# Tuning a minibinder against the epsilon antitoxin

The target is the epsilon antitoxin of a bacterial postsegregational killing system: MNTPLSPIAKTARLEAATETLAEYIGYLNSEIDAEQDKAEPNAGRIEALEHELEIVVDERRAITPDNLSLINRALYVYAPLLKPMHG

The starting design is a 94-residue minibinder: PSPALRRTERFIFRLYEDALREARRLTAGNDSPAMKELLRQYVKAMEDIEDDSLSMIRADESMANEDFETAVRLIFAFLVRFIRERAAAIRAAQ

This is the structural model for those sequences.
């Protein structure tokens, strides 16, 4: 079990996670737009993306330095999903 | 330990050393109590991030990869930005 992070370390992780959440929201919006522009848009996929977008927007508004599960999800789950978009 | 674990460990060690070197450069030449305390606080924060990051990949070696390295680099980048801003504010107040 690690020693609890100092307030400064928690803040650095929070800022990194917040930046990642904003990028993930942008990713979800672009995926919705791309699907809507298809000749035969998949309505089920759009609904799923819109549902996820709503959740992530709420998560970004609610994130705090002590919400380790959300910070970890942003840094280590959401960020890898953005890799193709950045690379 | 796997080669991937050792590689990611070395990457984290380097991030810490580079951040420490920069923190010392940013605070250099100013021996005021405020600047000394700033350096002490940020060195502690850098140690916390290094220890936490190493603990994660040692507990789960599948995390030792480029995605994890990118996340840790981003965290250290914010730490360096924070100390740069704070050191500048201390100098401006003097």
């Amino acid at each position: 079990m690690n020693t609890p992070l100092s307030p400064i370390a928690k803040t650095a992780r929070l800022e990194a996670a917040t930046e990642t959440l904003a990028e993930y929201i942008g990713y979800l919006n672009s995926e919705i737009d791309a699907e809507q522009d298809k000749a035969e848009p998949n309505a089920g996929r759009i609904e799923a993306l819109e549902h996820e977008l709503e959740i992530v927007v709420d998560e970004r508004r609610a994130i705090t330095p002590d919400n380790l599960s959300l910070i970890n999800r942003a840094l280590y789950v959401y960020a890898p999903l953005l890799k193709p978009m950045h690379g | 330990p796997s080669p991937a674990l050792r590689r990611t460990e070395r990457f984290i060690f380097r991030l810490y050393e580079d951040a420490l070197r920069e923190a010392r450069r940013l605070t250099a030449g100013n021996d005021s109590p405020a600047m000394k305390e700033l350096l002490r606080q940020y060195v502690k924060a850098m140690e916390d991030i290094e220890d936490d990051s190493l603990s994660m990949i040692r507990a789960d070696e599948s995390m030792a990869n480029e995605d994890f390295e990118t996340a840790v680099r981003l965290i250290f980048a914010f730490l360096v930005r924070f100390i740069r801003e704070r050191a500048a504010a201390i100098r401006a107040a003097q």

The binder meets the target with its second and third helices. They cover a helical stretch that includes target I8, A9, A12 and A16, the loop before it, and a second helical patch around target L75, Y76 and P80. Every structure here is a computed model, and every binding outcome is a prediction from those models rather than a measurement.

## 1. F78→R

How does F78→R affect binding? Predicted binding is impaired. In the starting design, F78 on binder helix 3 rests against target A12, E15 and A16. With arginine there, the model cannot place the binder reliably. Despite the nearby glutamate, a charged group is probably a poor partner for the alanines' nonpolar surface.

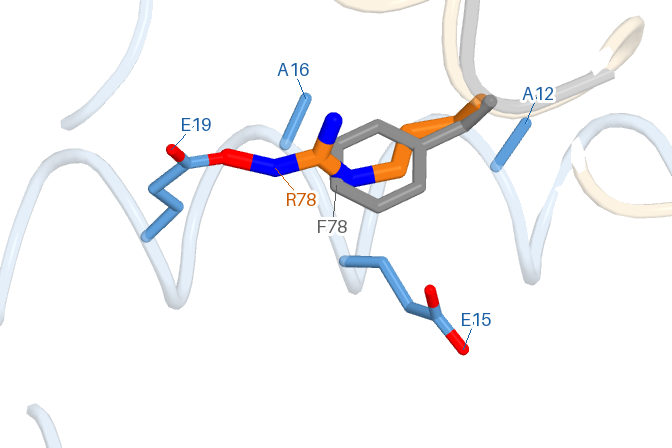
F78→R beside target A12, E15, A16 and E19, with the old side chain in gray, the new one in orange and target residues in blue. Only one of the repeated predictions is pictured each time, with dashes for its possible hydrogen bonds; the text goes by what most predictions agree on, which may be fewer bonds.

## 2. Y42→N

Is Y42→N beneficial, detrimental or neutral? It is predicted to be detrimental. Y42 on binder helix 2 leans on target I8, and the mutant has no convincing bound arrangement. Asparagine may be too short and polar to cover an isoleucine as the ring does.

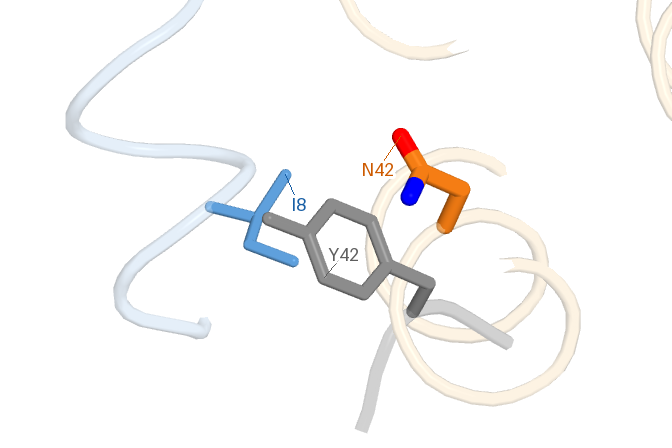
Y42→N next to target I8.

## 3. F82→L

Does the F82→L mutant gain or lose affinity? Neither, according to the prediction. F82 on binder helix 3 contacts target T11, A12 and E15. Leucine keeps T11 and A12, while the E15 contact and a hydrogen bond from binder S55 to target N2 disappear. Those losses seem to cost little, but with no gain, F82 stays.

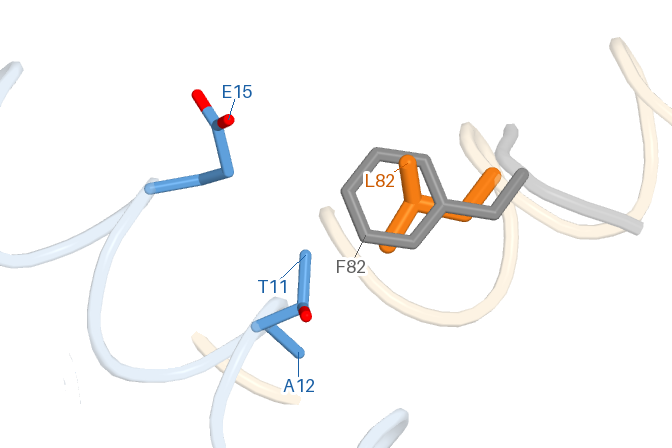
F82→L with target T11, A12 and E15.

## 4. I75→E

What does I75→E do to binding? Modelled binding becomes weaker. Binder I75, on helix 3, spans both target patches, touching A12, R13 and L75. Glutamate leaves the binder's placement uncertain. Burying a carboxylate likely costs more than any pairing with target R13 could repay.

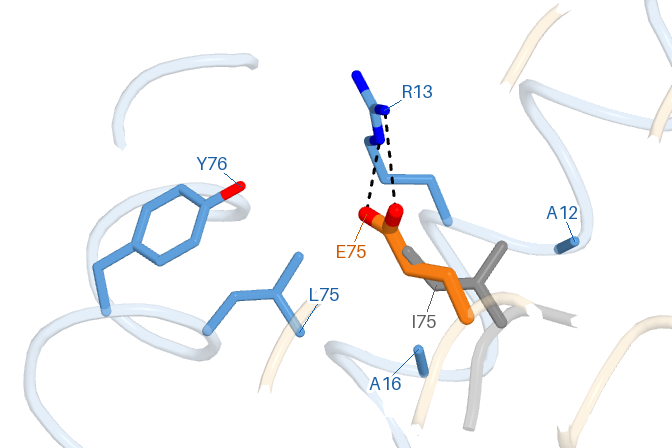
Binder I75→E among target A12, R13, A16, L75 and Y76.

## 5. L74→M

Is the L74→M mutant predicted to bind more strongly? No, it appears comparable, and leucine stays. Both side chains reach target A16 from binder helix 3, as one might expect of similarly sized hydrophobic residues. The hydrogen bond between binder S55 and target N2 again drops out at no evident cost.

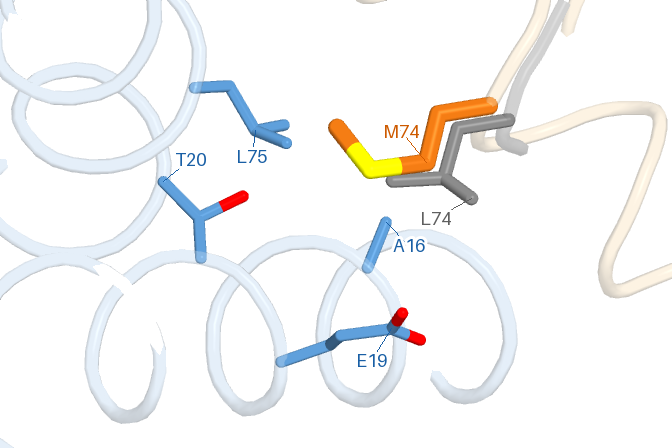
L74→M near target A16, E19, T20 and L75.

## 6. L79→H

How does binding fare with L79→H? It is impaired in the prediction. L79 on binder helix 3 sits against target A12, whereas the histidine mutant yields no trustworthy complex. An alanine methyl group offers no hydrogen bonds to a polar ring, which may explain the preference for leucine.

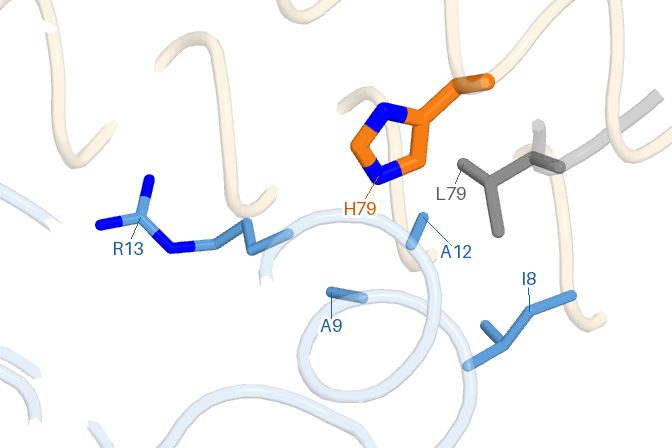
L79→H alongside target I8, A9, A12 and R13.

## 7. F78→V

Does F78→V help, hurt or make no difference? It is predicted to help greatly, and this mutant becomes the best design so far. Valine retains the ring's contacts with target A12, E15 and A16. Nearby, binder R81 gains salt bridges to target E15 and E19, while binder L74 loses touch with A16.

A compact hydrophobic side chain plausibly covers the alanines while letting R81 approach the glutamates. That reading also fits the setback with arginine at position 78, which is neither compact nor nonpolar.

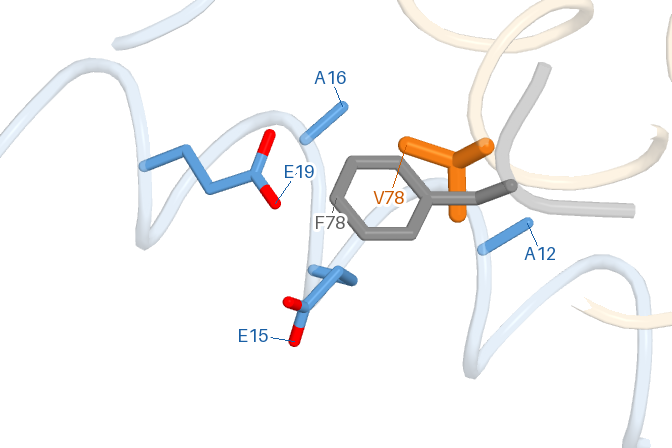
F78→V facing target A12, E15, A16 and E19.

## 8. A45→W

With V78 in place, does A45→W raise or lower affinity? Predicted affinity falls sharply. A45 on binder helix 2 nestles against target I8 and A9, and with tryptophan the model finds no dependable fit. The helices probably approach too closely here to admit such a large ring.

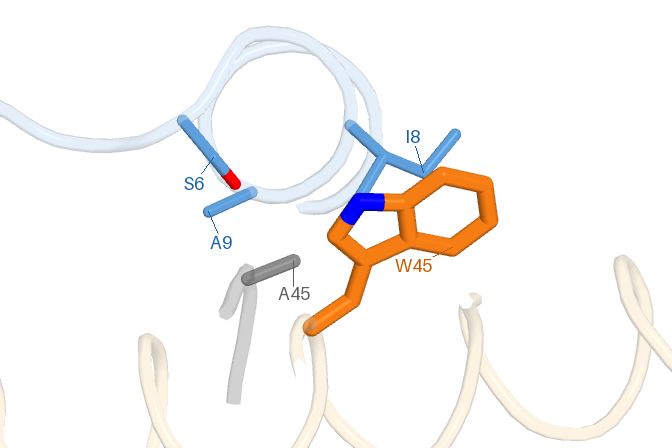
A45→W beside target S6, I8 and A9.

## 9. E50→R

What follows for binding from E50→R? Computed binding becomes stronger, and R50 joins V78 in the best design so far. Neither residue at this helix 2 position makes a lasting contact with the target, so contacts do not explain the gain. Reversing the charge might improve longer-range electrostatics, but that is conjecture.

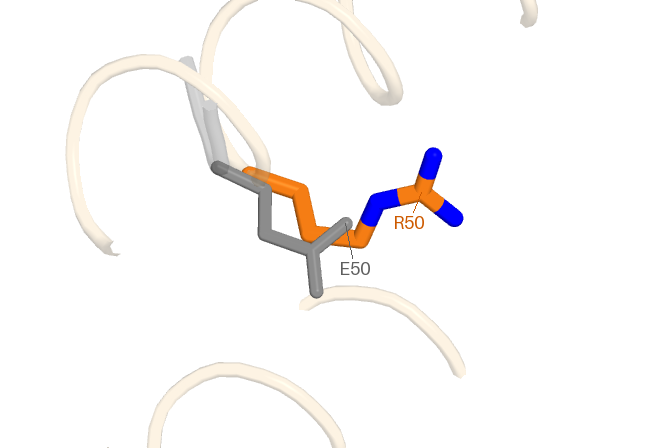
E50→R on the binder, with no target residue close enough to draw.

## 10. Y42→H

Should we expect Y42→H to tighten binding? No, it looks comparable in the model, and tyrosine stays. Histidine preserves the contact with target I8. Set beside the earlier asparagine result, this suggests that a ring can do the job even when it is fairly polar.

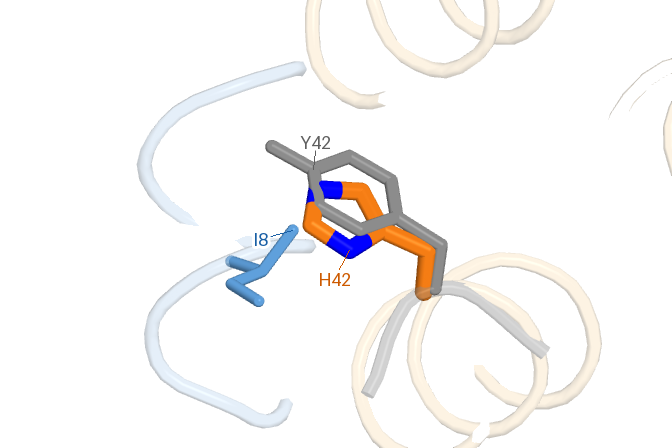
Y42→H next to target I8.

## 11. F82→S

What is the binding outcome of F82→S? Predicted binding is essentially unchanged, so F82 remains. Serine gives up the ring's contacts with target T11, A12 and E15 and forms no persistent ones of its own. Together with the leucine mutant, this implies that position 82 contributes less than its contacts suggest.

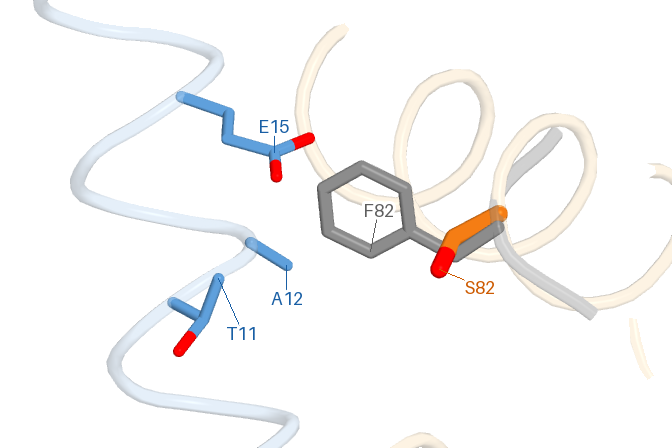
F82→S with target T11, A12 and E15.

## 12. I75→R

Would you call I75→R beneficial, detrimental or neutral? The prediction is strongly detrimental. In the best design so far, binder I75 presses against target A12 and R13. Arginine only grazes these and target L5, A16, L75 and Y76, and binder I49 loses its contacts with target A9 and R13. Both charges have now fared poorly here, pointing to a need for nonpolar packing.

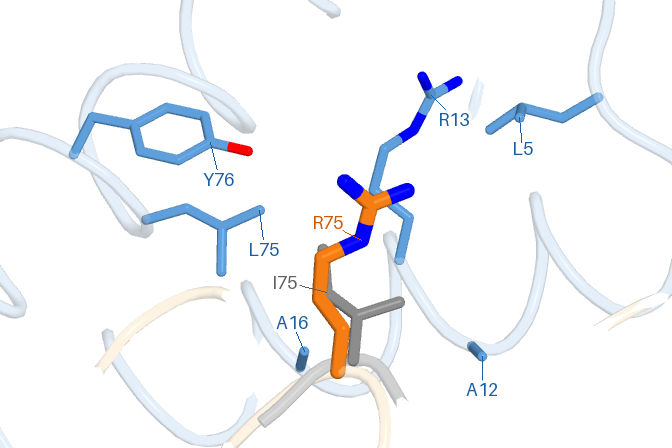
Binder I75→R among target L5, A12, R13, A16, L75 and Y76.

## 13. Y42→F

Is affinity gained or lost with Y42→F? The model shows no real gain or loss, and Y42 is kept. Phenylalanine still covers target I8, although binder I75 loses its contact with target A12. The tyrosine hydroxyl seems dispensable, consistent with the ring being the useful part.

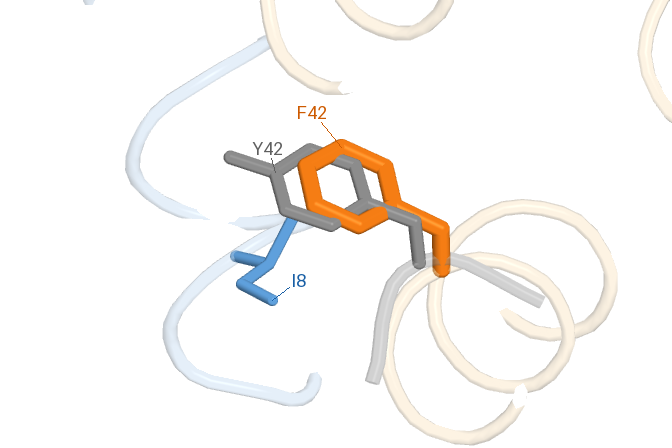
Y42→F next to target I8.

## 14. A71→G

What consequence does A71→G have? Predicted binding becomes much stronger, and G71 is carried forward with V78 and R50. A71 on binder helix 3 lies against target L75 and Y76, which glycine merely brushes. However, binder T70 now meets target A79 and P80, and binder L74 meets target L75.

In exchange, binder I49 parts from target R13, binder M56 parts from target Y76, and binder D67 loses its salt bridge to target K83. Glycine usually destabilizes helices, but removing the methyl group may let this one settle into a better position.

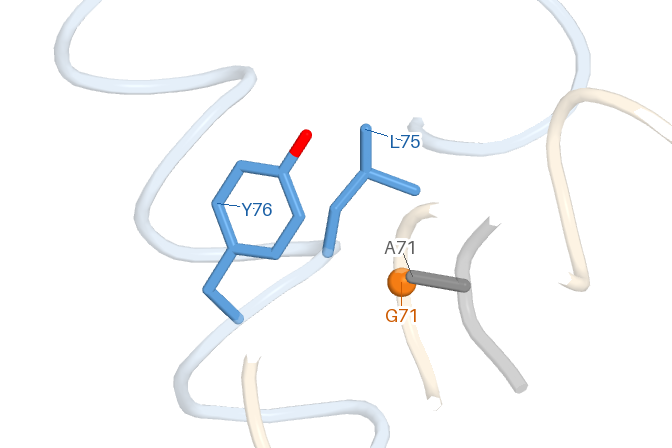
A71→G opposite target L75 and Y76.

## 15. R73→E

Does the model favor R73→E over the best design so far? No, the two appear comparable, and R73 stays. Neither side chain at this helix 3 position engages the target consistently. Unlike the charge reversal at position 50, this one has no clear effect.

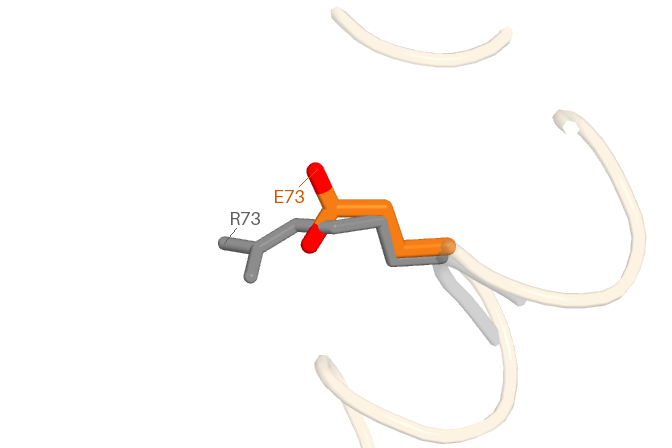
R73→E on the binder, with no target residue near enough to show.

## 16. D48→E

How does D48→E bear on binding? Computed binding is about the same, so D48 is retained. From binder helix 2, aspartate touches target L5 and hydrogen-bonds to both the backbone and side chain of target S6. Glutamate keeps all of this and adds packing against S6. The shared carboxylate apparently matters more than the length.

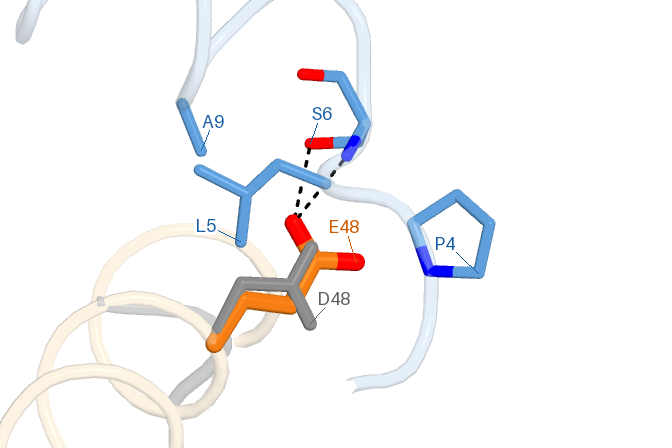
D48→E near target P4, L5, S6 and A9.

## The resulting design

The best design overall combines E50→R, A71→G and F78→V: PSPALRRTERFIFRLYEDALREARRLTAGNDSPAMKELLRQYVKAMEDIRDDSLSMIRADESMANEDFETGVRLIFAVLVRFIRERAAAIRAAQ

It is predicted to bind far better than the starting design, and its interface is modelled with confidence.

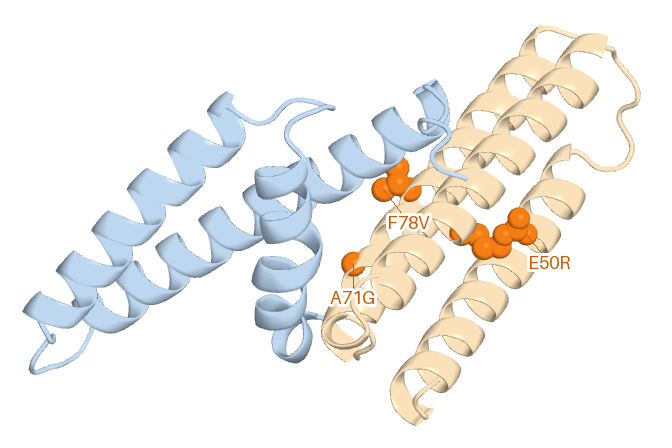
The whole final complex, with the target in pale blue, the binder in pale orange and the side chains that differ from the start as orange spheres.

## What this target wants from a binder

The predictions favor a close, nonpolar fit over the target's alanine-rich helix. On the binder, that means a small residue at 45, a ring at 42 to cover target I8, hydrophobic side chains at 75 and 79, and compact valine at 78. Opposite target L75 and Y76, they favor glycine at binder position 71, with neighboring T70 and L74 packing against that patch.

Polar contacts border this core. Binder D48 hydrogen-bonds to target S6, and glutamate serves about equally well. Binder R81 pairs with target E15 and E19, and binder E66 with target K83, though no substitution tests these bridges directly. Arginine is favored over glutamate at binder position 50 for reasons the contacts leave open, while position 82 tolerates both leucine and serine.

The models argue against bulk at binder position 45, either charge at 75, arginine at 78, histidine at 79 and asparagine at 42. Where the helices meet closely, they suggest trying a smaller side chain before a larger one.